Mutating a minibinder against QueH

The target was epoxyqueuosine reductase QueH from an Actinomycetes bacterium.

Target sequence: MKGRALLHVCCGPCAIEPVSALSGRWDLTAYYYNPNIHPLREYARRMATAKTFLQSEGVRFLSAPYDPDQYSNAIGEDTARPGRCARCYSLRLSAAACAAQELGVEAFTTTLLVSPYQDREQILEAGREASGRAGVEFLEEDFRPGYRAARQTARERGMYRQKYCGCRYSEEEAPSSTST

Starting minibinder sequence: MKNMLEFMKEISKKLAEKYGDKFSVKFTLPKDYPPVHLHYSGGTEKFSDEGVKDDDKVELSVFKVNGKLHDFLDEKIITKDDDVDEYLEEVIKK

Predicted starting complex, target first:
């Protein structure tokens, strides 16, 4: 009845809007793949928050083993924006497309598309390239209209919310305030 | 072995002895901030004892390992006095 799709999940709060927007049309499987997140404790914290939320929504939750060398290798010496972020999107969306192919699902997308602070065009480019290689449809969704409401839901649920994407280079670039 | 960290290690060891690398467990302190997380991979253990107290409750999460896809099966809050063997068998049978 519903088609099957994989949702790449970068964090719990980021999944709120995509799950709401997609569950009426898609039978979702979540995939937590974020080798960019550092250190292990931050990775584990974000994973636990995402798992708890997705479990509460009845969404099957898959994770990858934490292997931060995958991120280090993908970034190499290109440690500054925008190149770093383009390589990170490519790494994660390629892995998501491969996981979708292994599961035999029809499509994939990413919670990265909910954030107004991410480079949407680079994410779309990475998704299209991954789709072409894996032969799985990339859903070019625009979840940004739901961003503000999803942040309020995350706050009401007491979910861990973070100020940066999770990588060591973005932590150094993040403001020290609690602002969005 | 009465402390929680040793209990968590024993759970991981029993799982590896009975099921090899087909299943993994992760532990989280549900009430502490930040959470503590054990990532078990390939028969090796990684532990963080930051924030773990002997009388804590710990969230035990069970995953089925399928290559690089670790499928979440179920979770349970445990103490060091719980007998988790029957729980693990029930989760894994499904």
């Amino acid at each position: 009845m519903k088609g099957r799709a994989l949702l790449h999940v970068c964090c719990g709060p980021c999944a709120i809007e995509p799950v709401s927007a997609l569950s009426g049309r898609w039978d979702l499987t979540a995939y937590y793949y974020n080798p960019n997140i550092h250190p292990l404790r931050e990775y584990a914290r974000r994973m636990a928050t995402a798992k708890t939320f997705l479990q509460s929504e009845g969404v099957r939750f898959l994770s990858a083993p934490y292997d931060p060398d995958q991120y280090s290798n993908a970034i190499g010496e290109d440690t500054a924006r925008p190149g770093r972020c383009a390589r990170c999107y490519s790494l994660r969306l390629s892995a998501a497309a491969c996981a979708a192919q292994e599961l035999g699902v029809e499509a994939f997308t990413t919670t990265l598309l909910v954030s107004p602070y991410q480079d949407r065009e680079q994410i779309l480019e990475a998704g299209r390239e991954a789709s072409g290689r894996a032969g799985v449809e990339f859903l070019e969704e625009d979840f940004r209209p739901g961003y503000r409401a999803a942040r309020q839901t995350a706050r009401e649920r007491g979910m861990y919310r973070q100020k940066y994407c999770g990588c060591r280079y973005s932590e150094e670039e993040a403001p020290s305030s609690t602002s969005t | 072995m009465k402390n929680m960290l040793e209990f968590m290690k024993e759970i991981s060891k029993k799982l590896a002895e009975k099921y090899g690398d087909k299943f993994s467990v992760k532990f989280t302190l549900p009430k502490d901030y930040p959470p503590v997380h054990l990532h078990y991979s390939g028969g090796t253990e990684k532990f963080s004892d930051e924030g773990v107290k002997d009388d804590d409750k710990v969230e035990l999460s069970v995953f089925k390992v399928n290559g690089k896809l670790h499928d979440f099966l179920d979770e349970k809050i445990i103490t060091k006095d719980d007998d988790v063997d029957e729980y693990l068998e029930e989760v894994i049978k499904k």

All structures and binding changes described here were predicted by computation, not observed in experiments.

Round 1 introduced Pro34Ser + Lys68Asn, which scored above the starting design and was carried forward. In a binder loop, Lys68 had only grazed the target near Tyr31, Pro65 and Gln70, whereas the shorter, neutral asparagine settled against Pro65. Binder loop position 34 made no lasting contact as either proline or serine. Beside it, binder Tyr33 gained contact with target Ala48, while binder Pro35 came away from target Arg45. Either mutation could have supplied the gain.

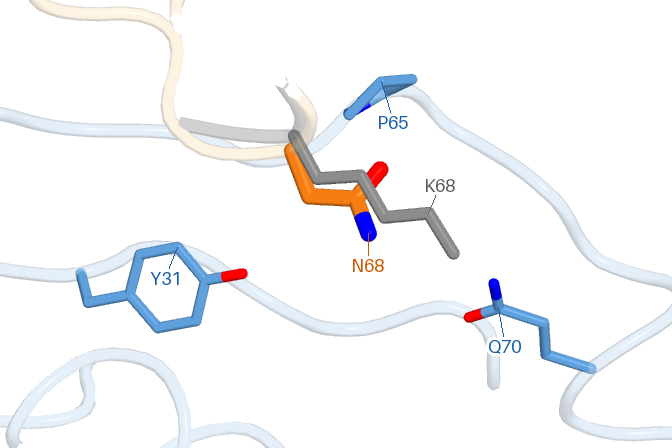
Lys68Asn is shown near target Tyr31, Pro65 and Gln70, with the old side chain gray, the new one orange and target residues blue. Only one of the repeated predictions is pictured each time, with dashes for its possible hydrogen bonds; some don't hold up in repeat predictions, and the text doesn't count them.

Round 2 tried Asn68Leu + Asp71Glu, which was predicted to be tolerated but brought no gain and was not kept. Leucine rested on target Pro65 as asparagine had. On the binder's fifth strand, glutamate preserved the aspartate's salt bridge to target Arg60 and its contact with target Leu62, which binder Leu69 now also touched. Position 68 thus seemed to accept polar or nonpolar side chains, and position 71 an acid of either length.

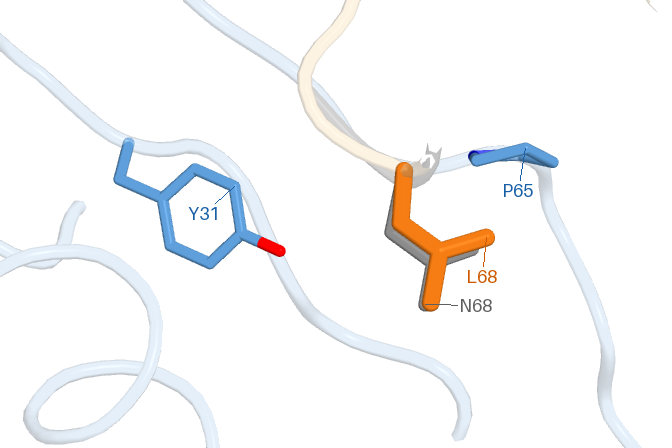
Asn68Leu is shown beside target Tyr31 and Pro65.

In round 3, Lys46Gln scored about level with the best design so far and was set aside. The lysine, on the binder's third strand, had no stable partner on the target, and glutamine merely brushed target Tyr66.

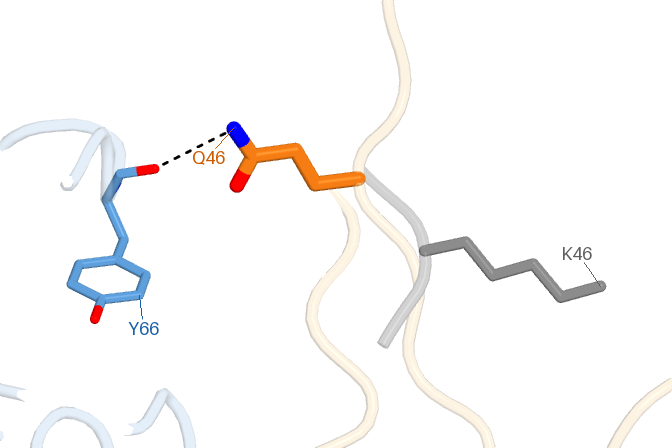
Lys46Gln is shown near target Tyr66, with the old binder superimposed on the new pose.

Round 4 made Thr28Asp + Phe72Leu, and the calculation favored the pair, so both were kept. Thr28, on the binder's first strand, had made no lasting contact. Aspartate there lay against target Ala48 and formed a salt bridge with target Lys51, placing a negative charge beside that helix's positive side chain. On the fifth strand, Leu72 retained the phenylalanine's contacts with target Lys51, Gln55 and Phe61, including the backbone hydrogen bond to Phe61, so an aromatic ring appeared unnecessary. Binder Tyr33 also shifted its packing from target Arg45 to Thr49, Thr52 and Met159. The new salt bridge was a plausible source of the gain, but neither mutation was tested alone.

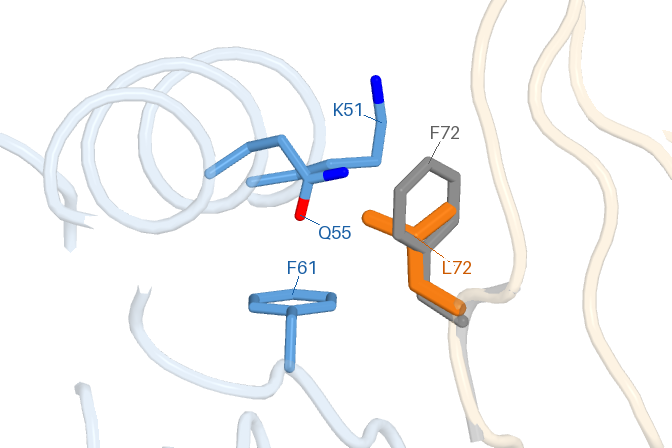
Phe72Leu is shown with target Lys51, Gln55 and Phe61.

Round 5 tested Lys26Ala + Phe63Met, which was predicted to be severely damaging and was discarded. The variant could not be placed reliably on the target, so only the old contacts offered clues. Binder Lys26, on the first strand, had hydrogen-bonded to the backbone of target Ala44 and lain along Ala44 and Met47. Binder Phe63, on the fourth strand, had spanned target Met47 and Phe61. Alanine lacks lysine's reach and amino group, and methionine lacks a rigid, flat ring, so either mutation might have loosened this patch.

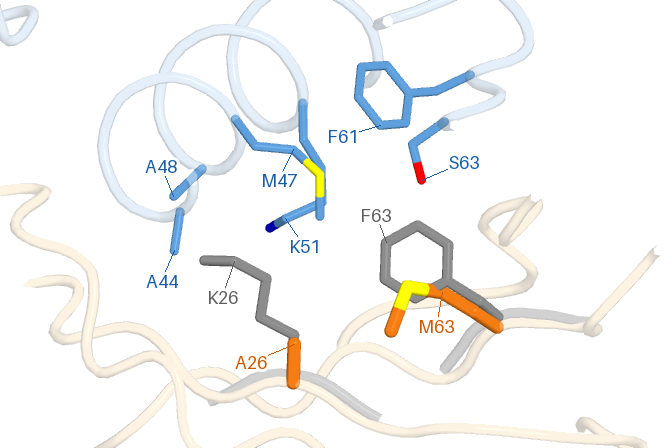
Lys26Ala + Phe63Met is overlaid on the earlier design's pose near target Ala44, Met47 and Phe61.

In round 6, Tyr33Trp + Glu45Leu scored far below the best design so far and was dropped. Binder Tyr33 had nestled among target Ala48, Thr49, Thr52 and Met159, but tryptophan held only Ala48, suggesting that the larger ring fitted poorly. Binder Asp32 and Pro35 lost contacts with target Arg45, and binder Asp28 left target Ala48, although binder Glu75 gained contact with target Gln55. Position 45 on the binder's third strand engaged the target in neither form, yet it could still have contributed to the decline.

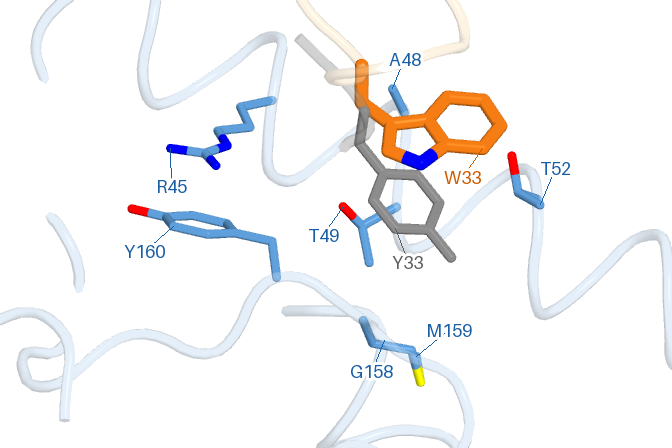
Tyr33Trp is shown among target Arg45, Ala48, Thr49, Thr52 and Met159.

Round 7 brought Tyr33Pro + His70Asn, which the calculation strongly disfavored, and neither was kept. No trustworthy arrangement of the complex emerged. Proline would be expected to give up much of the tyrosine's packing and to constrain the loop. Binder His70 had leaned on target Pro65 and shared a backbone hydrogen bond with target Ser63. Asparagine could in principle keep that bond, but might cover Pro65 less well. The two effects could not be separated.

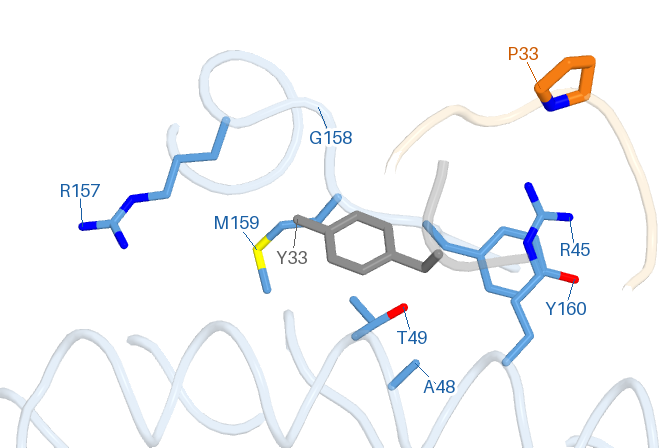
Tyr33Pro is overlaid on the earlier design's pose near target Ala48, Thr49 and Met159.

Round 8 tested Glu45Ile alone, which was predicted to be highly damaging and was rejected. Binder Glu45 had no persistent target contact, and the variant's placement was uncertain, so contacts did not explain the result. It did caution against blaming round 6 entirely on tryptophan, since that variant had also replaced this glutamate with a hydrophobic residue.

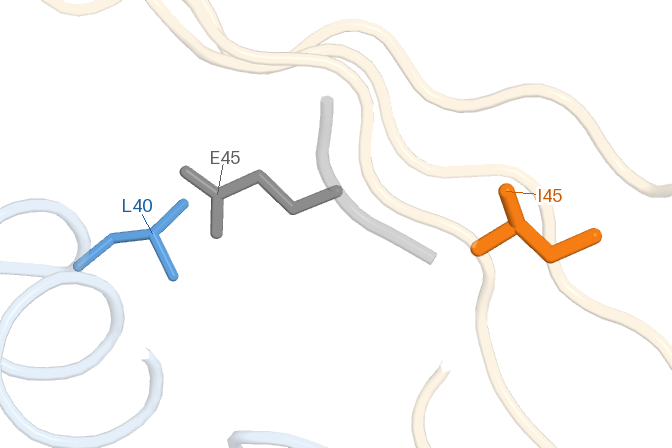
Glu45Ile is overlaid on the earlier design's pose near target Leu40.

Round 9 returned to Lys46Gln, which this time was predicted to be advantageous and was adopted. The lysine had skimmed target Leu40, and glutamine made no lasting contact, leaving no evident cause for the gain. The same mutation had been neutral before Thr28Asp + Phe72Leu, so its effect may have depended on the surrounding sequence or reflected variability in the calculation.

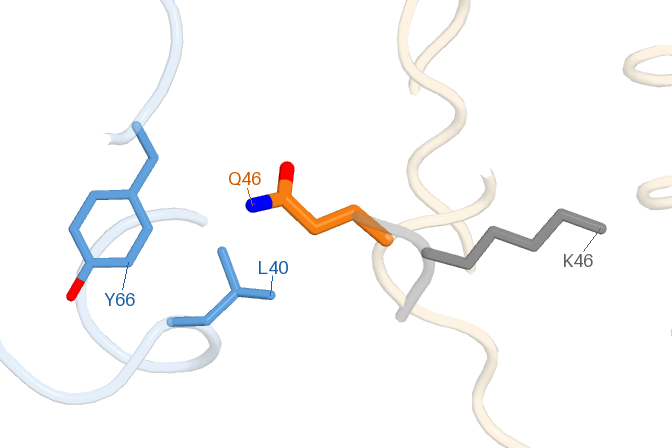
Lys46Gln is shown with target Leu40 and Tyr66.

In round 10, Tyr87Phe scored below the best design so far and was not retained. It removed a hydroxyl group from the binder's second helix, where neither residue engaged the target. An effect on the binder's own fold was possible, but the interface offered no explanation.

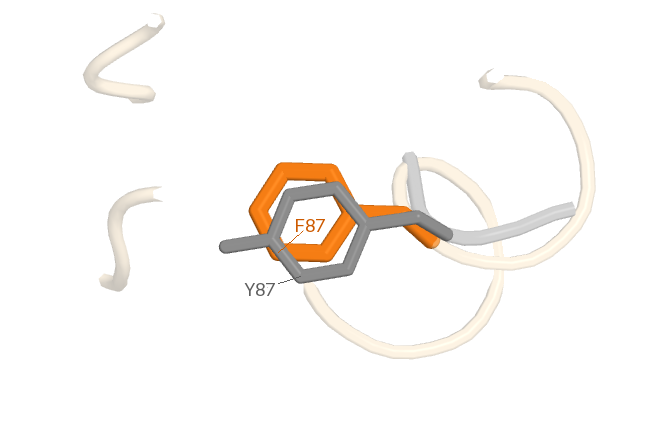
Tyr87Phe is shown with no target residue close enough to draw.

Round 11 combined Phe47Gln + Leu72Lys, which was heavily disfavored by the calculation and abandoned. No dependable model of the complex resulted. Binder Phe47, on the third strand, had rested on target Leu40 and Arg41, and glutamine offered less nonpolar surface for that role. Binder Leu72 had sat against target Lys51, Gln55 and Phe61, where a lysine would bring like charges together. Either change might have disrupted the fit.

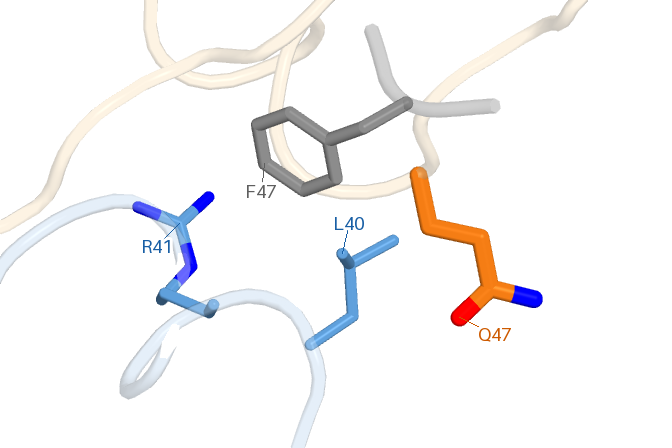
Phe47Gln is overlaid on the earlier design's pose beside target Leu40 and Arg41.

Round 12 made Val36Ala, which was predicted to be tolerated, leaving the best design so far unchanged. Neither side chain at this position on the binder's second strand held a target contact, consistent with the trimming making little difference.

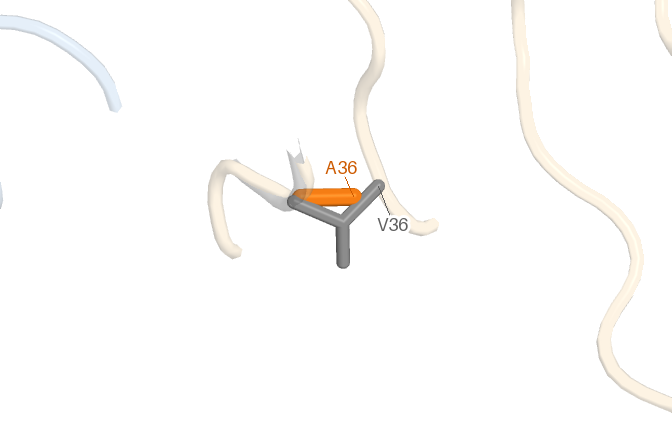
Val36Ala is shown with no target residue within drawing range.

In round 13, Tyr40Ile + Glu75Val scored about the same as the best design so far and was not adopted. On the binder's second strand, Tyr40 had only glanced off target Tyr66, while isoleucine made a hydrophobic contact with target Leu40. On the fifth strand, Val75 touched target Gln55 but gave up the glutamate's salt bridge to target Lys51. Binder Asp28 also lost its bridge to that lysine, and binder Leu72 lost contact with target Gln55. New packing may have offset the lost charge pairing.

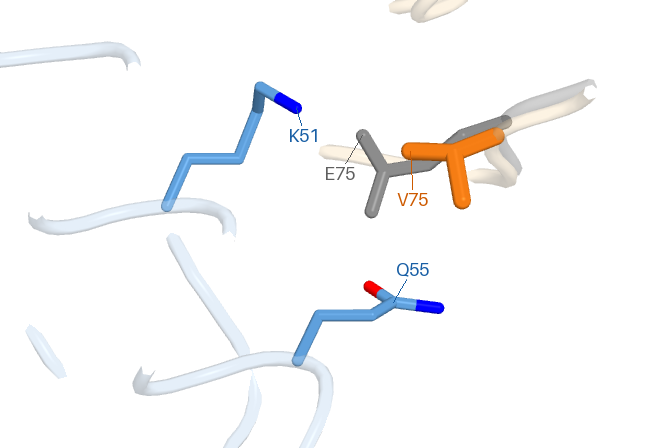
Glu75Val is shown beside target Lys51 and Gln55.

Round 14 tried Lys26Ile + Phe47Trp, which the calculation disfavored, so neither was carried forward. Isoleucine still met target Met47 but lost contact with target Ala44, having no side-chain donor for the hydrogen bond. Tryptophan did not maintain the phenylalanine's packing against target Leu40 and Arg41. Binder Asp32 also lost its hydrogen bond to target Arg45, and binder Tyr33 came off target Ala48. Both mutated sites shed contacts, so either could have been responsible.

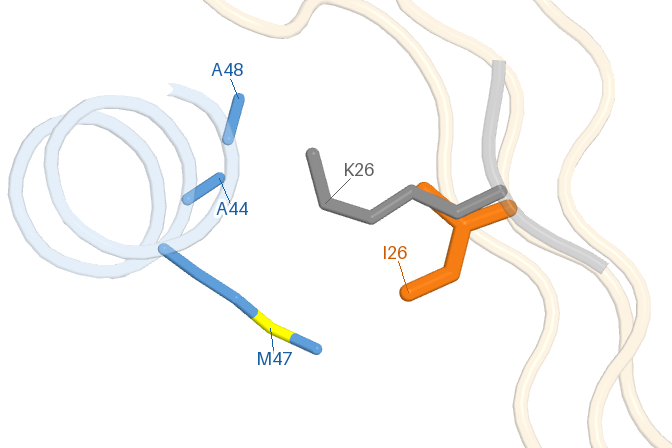
Lys26Ile is shown with target Ala44, Met47 and Ala48.

In round 15, Lys80Ile was predicted to be neutral and was left out. This binder loop position had no regular contact with the target before or after the mutation.

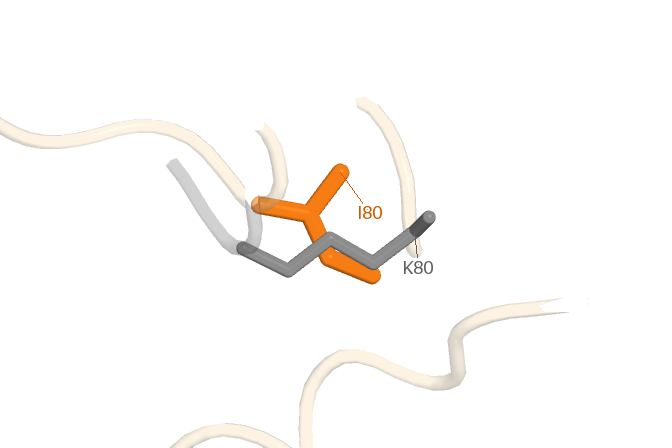
Lys80Ile is shown with no target residue near enough to include.

The best design overall came from round 9. It carried Thr28Asp + Pro34Ser + Lys46Gln + Lys68Asn + Phe72Leu, scored far above the starting design and had a confidently predicted interface.

Final minibinder sequence: MKNMLEFMKEISKKLAEKYGDKFSVKFDLPKDYSPVHLHYSGGTEQFSDEGVKDDDKVELSVFKVNGNLHDLLDEKIITKDDDVDEYLEEVIKK

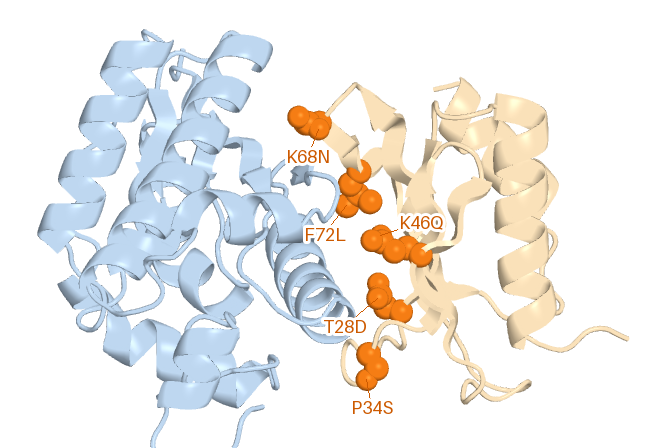
The whole final complex is shown with the target pale blue, the binder pale orange and side chains that differ from the start as orange spheres.

The predictions favored a binder whose fifth strand paired with a target strand, through backbone hydrogen bonds from binder His70 and Leu72 to target Ser63 and Phe61. Around that pairing, they favored a hydrophobic residue at binder position 72, where leucine sufficed, and an acid at 71 facing target Arg60. Binder Leu69 lay against target Tyr31, Ala99, Glu102 and Leu103, and either asparagine or leucine at binder position 68 covered target Pro65.

Along the target helix, the favored design surrounded target Lys51 with binder Asp28, Glu59 and Glu75, plus a hydrogen bond from binder Ser61, although some of that charge pairing could apparently be traded for packing. It kept a long hydrogen-bond donor, binder Lys26, at target Ala44, and the binder's Asp32 and Pro35 against target Arg45. It also kept single-ring aromatics: binder Tyr33 against target Ala48, Thr49, Thr52 and Met159, binder Phe47 against target Leu40 and Arg41, and binder Phe63 across target Met47 and Phe61.

The predictions argued against binder variants with tryptophan or proline at 33, tryptophan or glutamine at 47, alanine or isoleucine at 26, methionine at 63, asparagine at 70 or lysine at 72, though each was tested only alongside another mutation. Glu45Ile and Tyr87Phe were each disfavored alone, so the calculation also favored retaining binder Glu45 and Tyr87, even though neither held a lasting contact with the target.